A nanobody against a lambda repressor-like domain from Roseospirillum parvum

The starting design is a 122-residue nanobody (VHH) that sits mainly against two helices of its target, the lambda repressor-like DNA-binding domain of a predicted transcriptional regulator from Roseospirillum parvum. All structures and outcomes here are computed, and none has been tested experimentally.

Target: MNLRAIKHRAIDIRGLLHKRGLTLTGVALAAGLPEAACRVALRQPYYHAEQAIARALDTTAQRLFPERYEPDGTPLHPPKDGSAAAVRPASQKRDCA

Starting design: QVQLQESGGGLVQAGGSLRLSCAASGNTSNILFTGWYRQAPGKEREFVASILETGTTYYADSVKGRFTISRDNAKNTVYLQMNSLKPEDTAVYYCAVVAPRVRNGYGLTTYWGQGTQVTVSS

In silico complex, binder last:
């Protein structure tokens, strides 16, 4: 997948999310992932973030990122053993620059 | 601007069930999602489950198939049905609502409940 195609897909995914009132950050936090996880998944393989985006868009991760899965949907980038990401409280105190 | 009241915690035997409730009040018109989190003694707070305003749900792998999150819009209340409880589920459970910042801001704000204790005995 070339860089231009990756950038076009990222724009399309953000647009589909925005039509639903969602953002990449919102989906990541809702899925219990680090806030940047879904942004990272747009550029490189990240199984759990891909699944979170796909669920939010009512589709499959294979449809969104076909080069990252086998035809039967098996990931070419197996997940880290299903551990939930630690969730830190958002904006409890002033954030560091 | 959003106040949360959790209820439904308690002591239950392993294999039992509990239903937690999170009632939201105040300005609830712009909620992005509601989630449940838990913290056991000596451990970090961890994600359990969430529900988006669109109805999409997410679950931690450790609770999939045993816990179900749902929402009653008429009551502005989100529920966590916890079945097949294990001693490892013992924790303080917190409800959180995530919403856009008030009118003149960008980004998200999280409102937390005070927590409800769930204790699962063997």
């Amino acid at each position: 997948m070339n860089l231009r195609a990756i950038k076009h897909r990222a724009i399309d995914i953000r647009g589909l999310l925005h039509k639903r009132g969602l953002t990449l950050t919102g989906v990541a936090l809702a899925a219990g992932l680090p806030e940047a996880a879904c942004r990272v998944a747009l550029r490189q393989p990240y199984y759990h973030a891909e699944q979170a985006i796909a669920r939010a868009l009512d589709t499959t991760a294979q449809r969104l990122f076909p080069e990252r899965y086998e035809p039967d949907g098996t990931p070419l980038h197996p997940p880290k053993d299903g551990s939930a990401a630690a969730v830190r409280p958002a904006s409890q105190k002033r954030d560091c620059a | 601007q959003v106040q949360l009241q959790e209820s439904g915690g308690g002591l239950v035997q392993a294999g039992g069930s509990l239903r937690l409730s999170c009632a939201a009040s105040g300005n609830t018109s712009n909620i992005l999602f509601t989630g449940w989190y838990r913290q056991a003694p000596g451990k970090e707070r961890e994600f359990v489950a969430s529900i988006l305003e669109t109805g999409t749900t997410y679950y931690a792998d450790s609770v999939k198939g045993r816990f179900t999150i749902s929402r009653d819009n008429a009551k502005n209340t989100v529920y966590l049905q916890m079945n097949s409880l294990k001693p490892e589920d013992t924790a303080v459970y917190y409800c959180a609502v995530v919403a856009p910042r008030v009118r003149n801001g960008y980004g998200l704000t999280t409102y937390w409940g005070q927590g409800t204790q769930v204790t699962v005995s063997s």

Binder numbering is sequential along the chain. The binder's Phe33 (CDR1), Phe47 (framework) and Ser50, Leu52 and Tyr58 (CDR2) surround the target's Ala30. The binder's Thr56 and Thr57 meet the target's Arg55, and framework Trp112 rests on the target's Pro89. Each candidate is built on the current lead, the best design so far, and compared with it.

Candidate 1. S50V+T56R replaces Ser50, which hydrogen-bonds to the backbone of the target's Ala30, and Thr56, which lies against the target's Arg55. Predicted binding deteriorates sharply, and no reliable pose emerges. Valine cannot form the hydrogen bond, and a second arginine may repel Arg55, so either could be responsible.

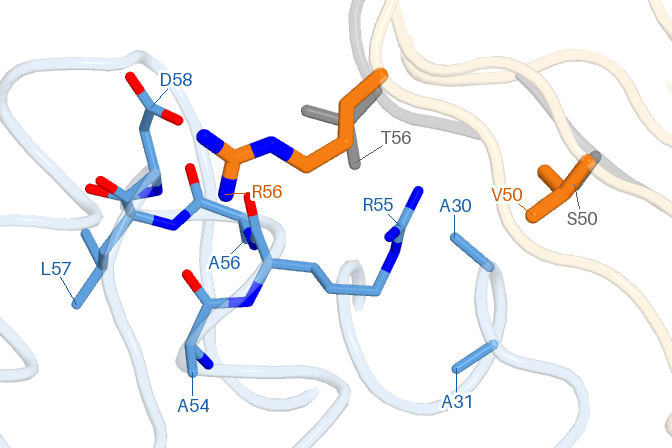
S50V+T56R overlaid on the earlier pose near target Ala30 and Arg55, with old side chains gray, new ones orange and target residues blue. Here and below, any dashes link polar atoms that lie close in one sampled model; the text counts only contacts that most of the models share.

Candidate 2. F33G+S50E+L52F changes three binder residues touching the target's Ala30, of which Phe33 also reaches Leu29 and Leu52 reaches Leu22. Together they make a far poorer predicted binder, with no dependable placement. Lost ring contacts, a buried charge and crowding are all plausible causes.

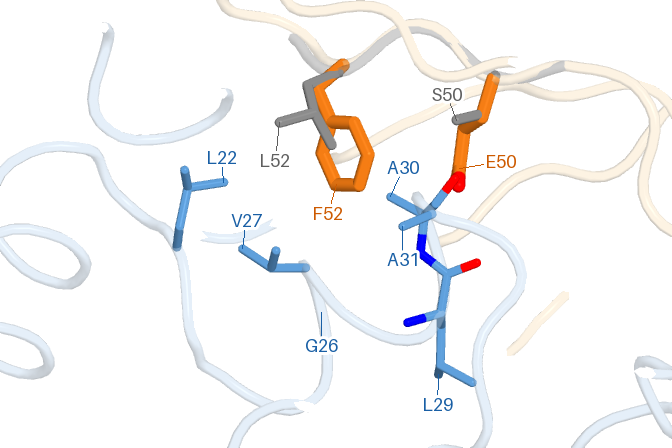
L52F and S50E overlaid on the earlier pose near target Leu22, Leu29 and Ala30.

Candidate 3. T54E+T110Y replaces threonines in CDR2 and CDR3 that graze the target's Arg20 and Ala90, respectively. The pair makes predicted binding much weaker, and the pose becomes uncertain. Such faint original contacts do not explain the loss.

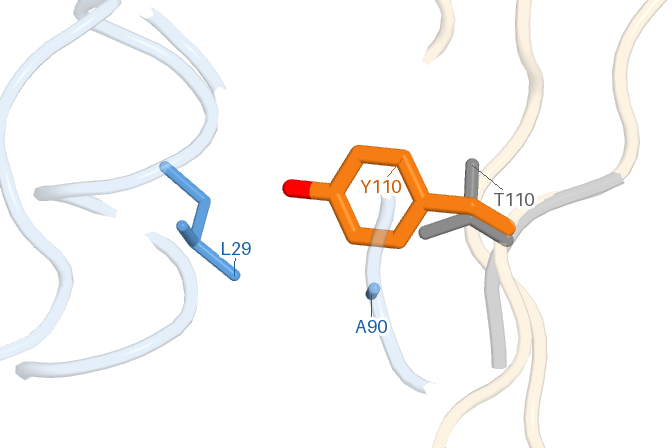
T110Y overlaid on the earlier pose near target Leu29 and Ala90.

Candidate 4. Y106G removes a CDR3 ring that has no stable contact with the target. With it, the binder is expected to grip better, and this becomes the current lead. The pose shifts, but Gly106 makes no lasting contact either, so the benefit may come through loop shape.

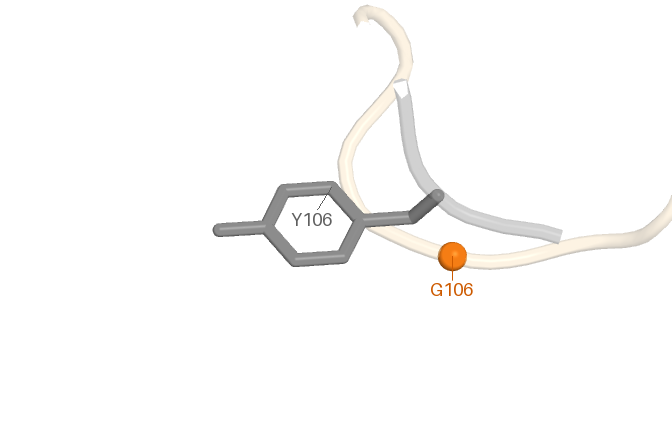
Y106G, with no target residue near enough to draw.

Candidate 5. I31T+G105P changes one residue in CDR1 and one in CDR3, neither in regular contact with the target. Computed affinity is improved, and both are carried forward. The binder repositions, although neither new residue engages the target. Proline may stiffen CDR3, but its effect cannot be separated from the threonine's.

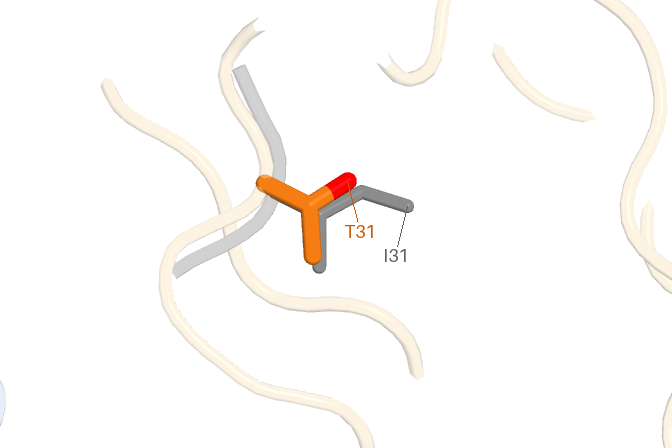
I31T, with no target residue within drawing range.

Candidate 6. L32M+T56R+Y58N replaces Leu32, which brushes the target's Gly21, Thr56 beside the target's Arg55, and Tyr58. The tyrosine covers target Ala30, Ala31, Ala52 and Arg55 and hydrogen-bonds to the Ala52 backbone. The effect is to greatly reduce predicted binding, leaving no trustworthy pose. Asparagine is probably too small for the ring's job, though T56R is again a suspect.

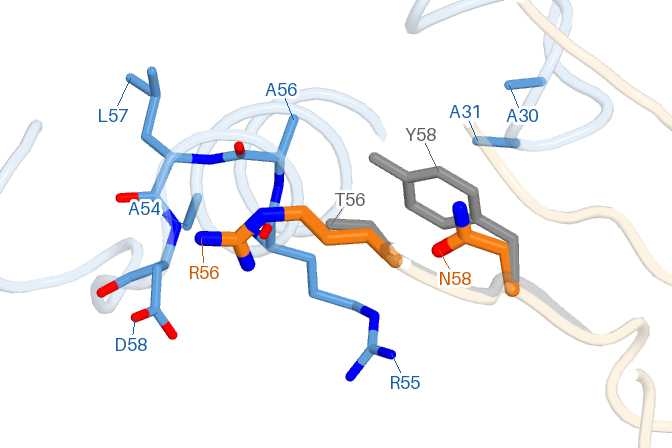
Y58N and T56R overlaid on the earlier pose near target Ala30, Ala31 and Arg55.

Candidate 7. L52F+L108G replaces Leu52, which rests on the target's Leu22, and CDR3 Leu108, which skims target Thr25, Gly26 and Leu29. Modelled binding deteriorates badly, with no settled pose. Phenylalanine may be too bulky here, or glycine may loosen CDR3.

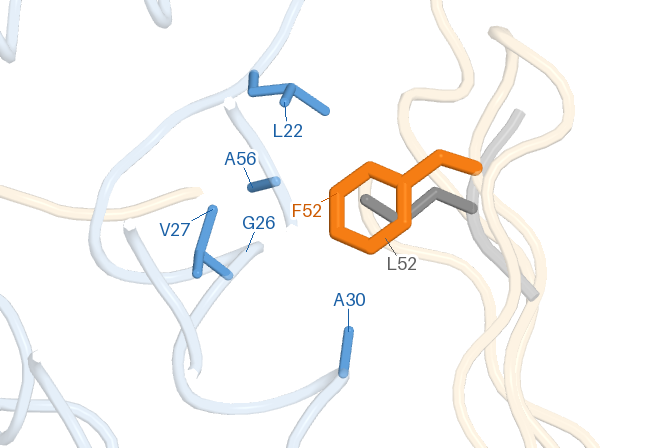
L52F near target Leu22, Gly26 and Ala30.

Candidate 8. F33Q replaces the ring lying on the target's Leu29 and Ala30. It makes the nanobody a much poorer predicted binder that cannot be placed with confidence. This single replacement suggests that a polar amide is ill suited to the nonpolar helix face.

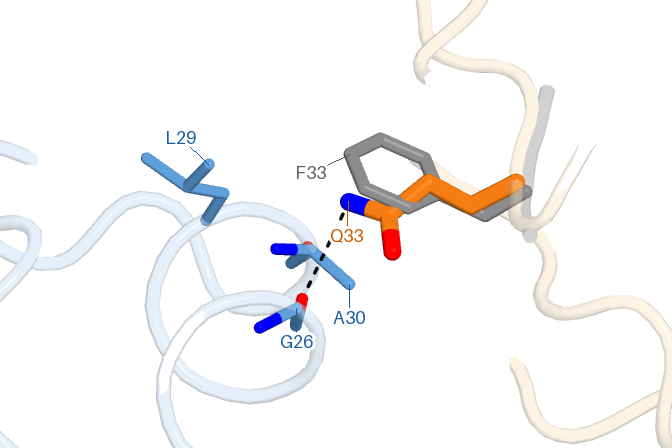
F33Q near target Gly26, Leu29 and Ala30.

Candidate 9. L32Y+F33M changes the same ring and its neighbor Leu32, which just reaches the target's Gly21. The pair makes computed binding far weaker. In a shifted pose, Tyr32 meets target Leu22 and Gly26 and hydrogen-bonds to the Thr23 backbone, while the binder's Leu52 picks up Ala30. Met33 keeps Ala30 but loses Leu29, which may outweigh those gains.

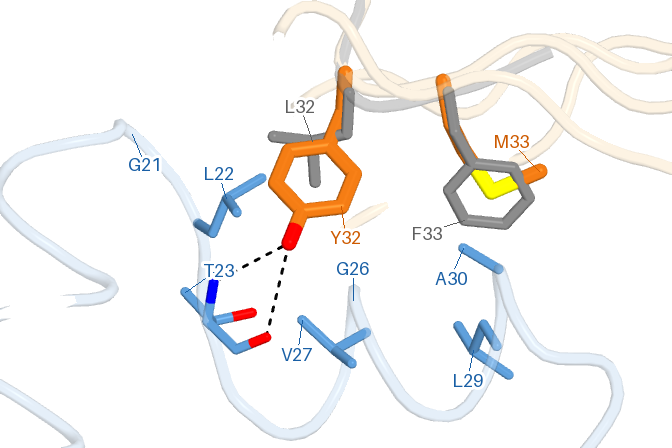
L32Y+F33M near target Leu22, Thr23, Leu29 and Ala30.

Candidate 10. T109V swaps a hydroxyl for a methyl at a CDR3 position lacking steady target contact. The predicted grip stays about the same, and the current lead stands. The pose moves, but Val109 finds no partner, which probably explains the indifference.

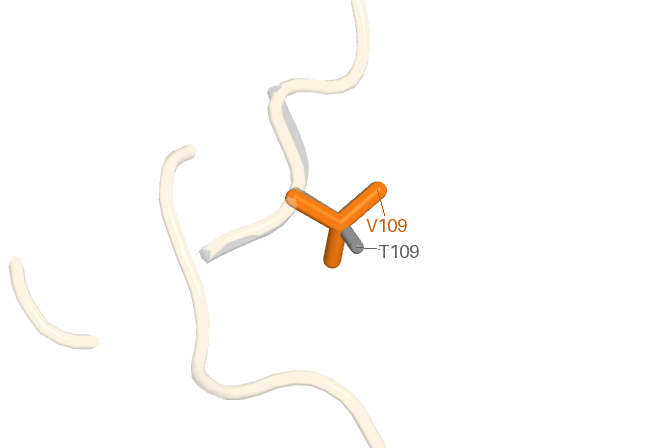
T109V, with no target residue close enough to show.

Candidate 11. Y58F removes the hydroxyl from the binder ring that covers target Ala30, Ala31, Ala52 and Arg55. Predicted affinity is roughly conserved, and the replacement is not adopted here. Phe58 keeps the packing without the hydrogen bond to Ala52, and the binder's Leu52 gains Ala30. The ring appears to matter more than its hydroxyl.

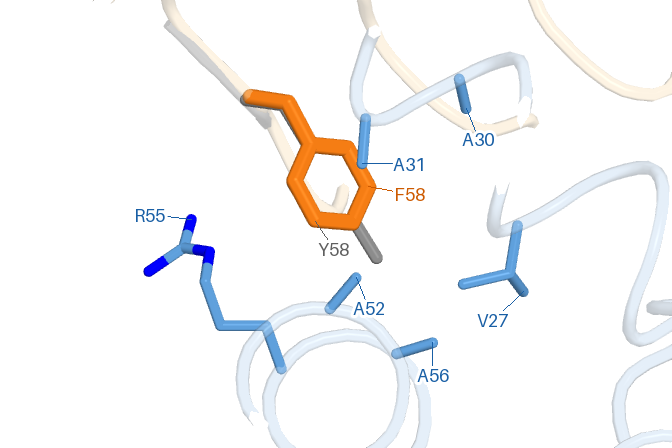
Y58F near target Ala30, Ala31, Ala52 and Arg55.

Candidate 12. F33V puts a short, branched side chain in place of the ring on the target's Leu29 and Ala30. The result is a steep drop in predicted binding. Val33 touches target Gly26 and Ala30 but misses Leu29, while the binder's Leu52 and Leu108 gain Ala30 and Thr25, respectively. Being nonpolar is apparently insufficient without the reach to Leu29.

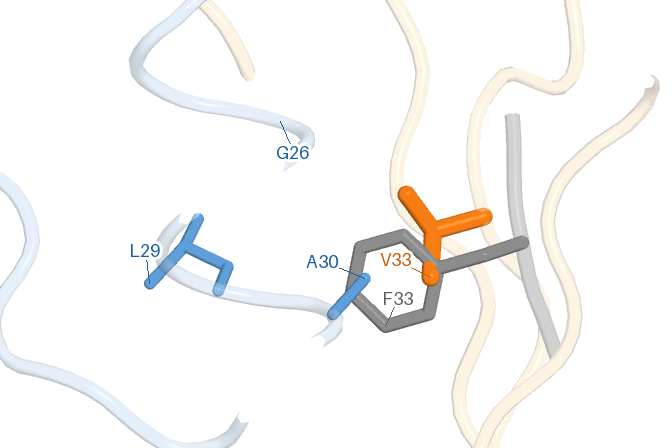
F33V near target Gly26, Leu29 and Ala30.

Candidate 13. F33H+L52I+Y58G replaces the binder's cover for target Leu29 and Ala30, for Leu22, and for the patch around Ala31 and Arg55. Computed binding deteriorates severely, and no credible pose remains. Histidine is more polar, isoleucine branches differently and glycine removes a ring, so the blame cannot be assigned.

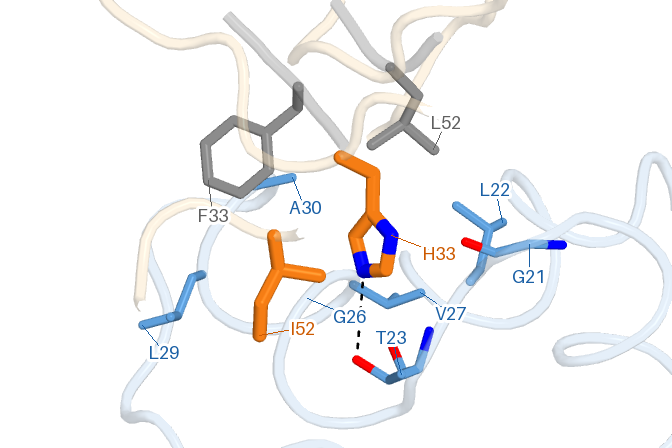
F33H and L52I near target Leu22, Leu29 and Ala30.

Candidate 14. S50P replaces the serine that hydrogen-bonds to the backbone of the target's Ala30. It yields a far poorer predicted binder without a reliable pose. Proline lacks the hydroxyl and may also distort the binder's strand.

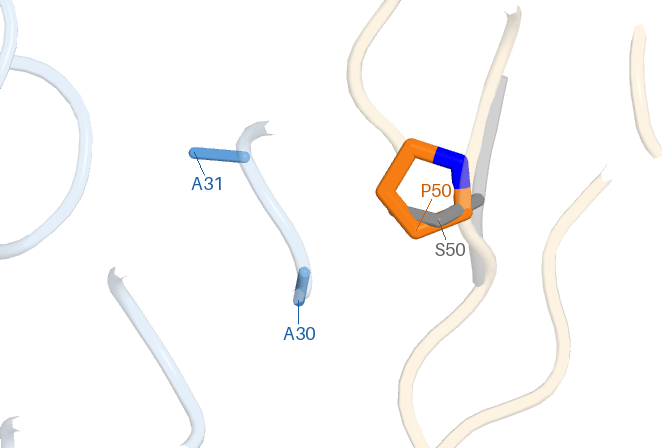
S50P overlaid on the earlier pose near target Ala30 and Ala31.

Candidate 15. T57N changes a CDR2 residue that hydrogen-bonds to the target's Arg55 through both backbone and side chain. It makes predicted binding little different, and the current lead is unchanged. Asn57 keeps both kinds of bond, so another small polar residue seems to serve.

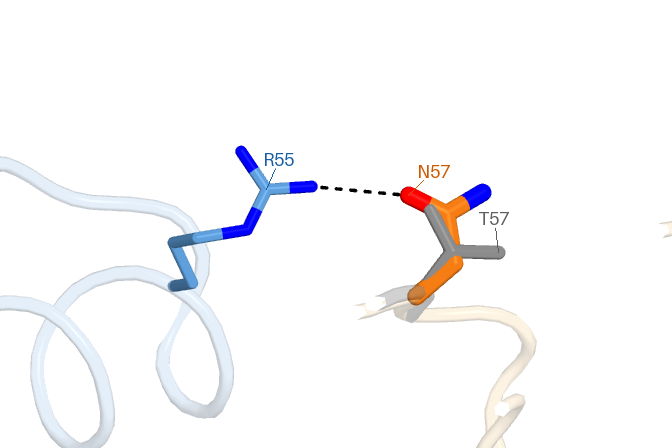
T57N beside target Arg55.

Candidate 16. Y58F+P100K+G107R combines the ring replacement over target Ala30, Ala31, Ala52 and Arg55 with two at CDR3 positions that lack steady contacts. The binder is expected to grip better, and all three enter the current lead. The pose shifts, Phe58 keeps its packing, and the binder's Leu52 gains target Ala30 and Ala56. Lys100 only grazes the target's Gly21, and Arg107 has no consistent partner. Since Y58F alone was neutral, the CDR3 replacements probably contribute, perhaps indirectly.

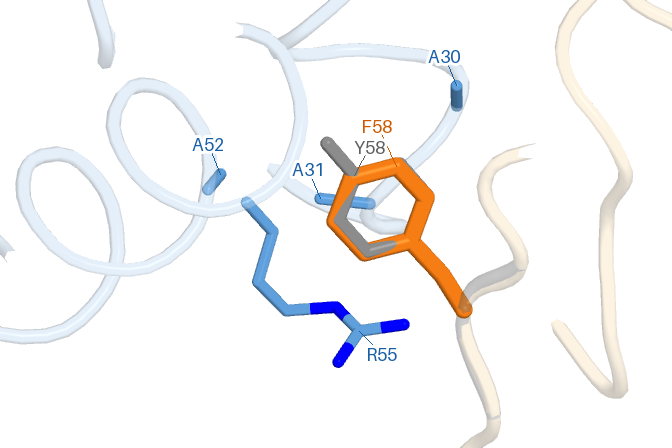
Y58F near target Ala30, Ala31, Ala52 and Arg55, with the old binder overlaid on the new pose.

Candidate 17. T57Q+L108N+T110H replaces Thr57, backbone-bonded to the target's Arg55, Leu108, now resting on target Thr25 and Asp95, and Thr110, which has no stable contact. Modelled affinity is about conserved, and none is kept. In an altered pose, Gln57 retains the backbone bond, Asn108 brushes target Thr25 and Leu29, and His110 brushes Leu29. This edge of the interface seems tolerant.

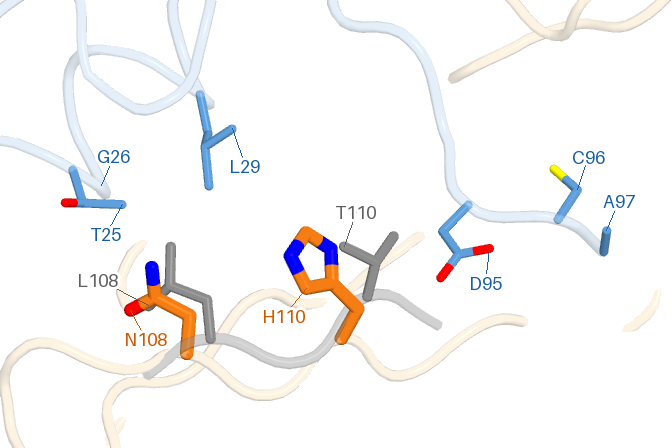
L108N and T110H near target Thr25, Leu29 and Asp95.

Candidate 18. L32Y+S50I replaces Leu32, now against the target's Leu22, and Ser50, bonded to the target's Ala30. The pair heavily reduces predicted binding and leaves the pose unresolved. Isoleucine would lose the hydrogen bond and could crowd Ala30, though tyrosine may share the blame.

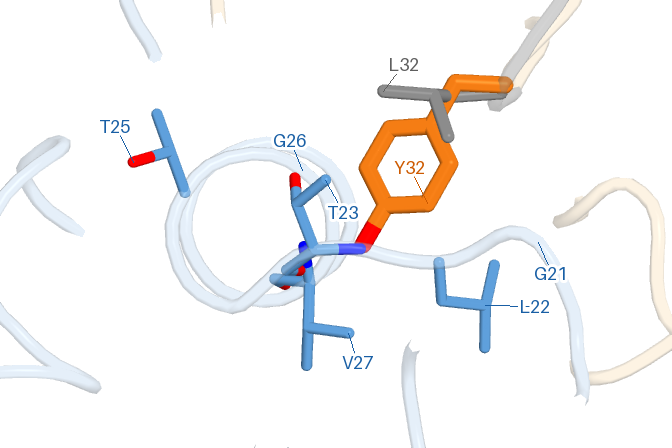
L32Y overlaid on the earlier pose near target Gly21, Leu22 and Thr23.

Candidate 19. F33L replaces the ring that now spans the target's Gly26, Leu29 and Ala30. Predicted binding persists essentially unchanged, so the current lead keeps Phe33. The pose shifts, but Leu33 holds the same contacts, including the one with Leu29 that valine and methionine missed. Aromaticity appears optional if a nonpolar side chain covers this patch.

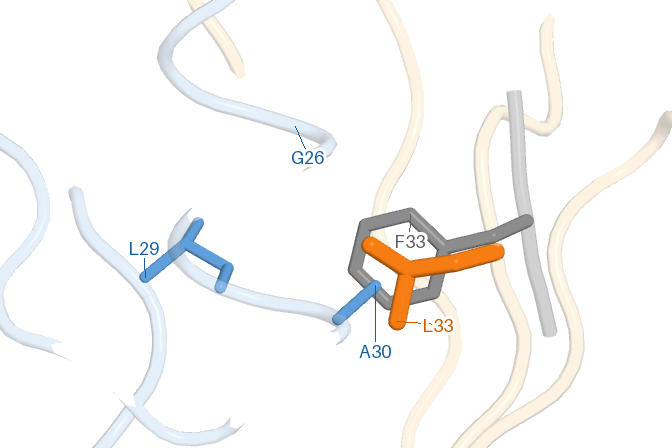
F33L near target Gly26, Leu29 and Ala30.

The best design overall is candidate 16, which carries I31T+Y58F+P100K+G105P+Y106G+G107R. It has a confidently modelled interface and is predicted to bind far better than the starting design.

Final design: QVQLQESGGGLVQAGGSLRLSCAASGNTSNTLFTGWYRQAPGKEREFVASILETGTTFYADSVKGRFTISRDNAKNTVYLQMNSLKPEDTAVYYCAVVAKRVRNPGRLTTYWGQGTQVTVSS

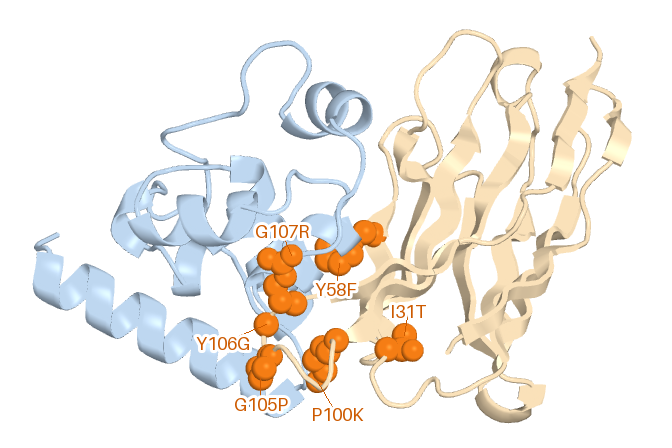
The final complex, with the target pale blue, the binder pale orange and side chains that differ from the start as orange spheres.

The predictions favor a close, mostly nonpolar fit around the target's Ala30. Binder position 33 needs a nonpolar side chain that also reaches Leu29, such as phenylalanine or leucine. Position 58 suits an aromatic ring, with or without a hydroxyl, and Phe47, never varied, covers target Ala30 to Gly32. Ser50 is best kept small and able to hydrogen-bond. Leu32 and Leu52 suit the target's Leu22, although neither was replaced alone. Beside the target's Arg55, position 57 keeps its backbone bond with threonine, asparagine or glutamine.

The predictions disfavor polar or short side chains at 33 and proline at 50. Other replacements of Ser50, arginine at 56, phenylalanine at 52, loss of the ring at 58 and T54E+T110Y also warrant avoiding, though these were tried only in combinations. Every predicted gain keeps the central packing and includes replacements in CDR3 at positions with little or no target contact, making that loop the most promising place to vary.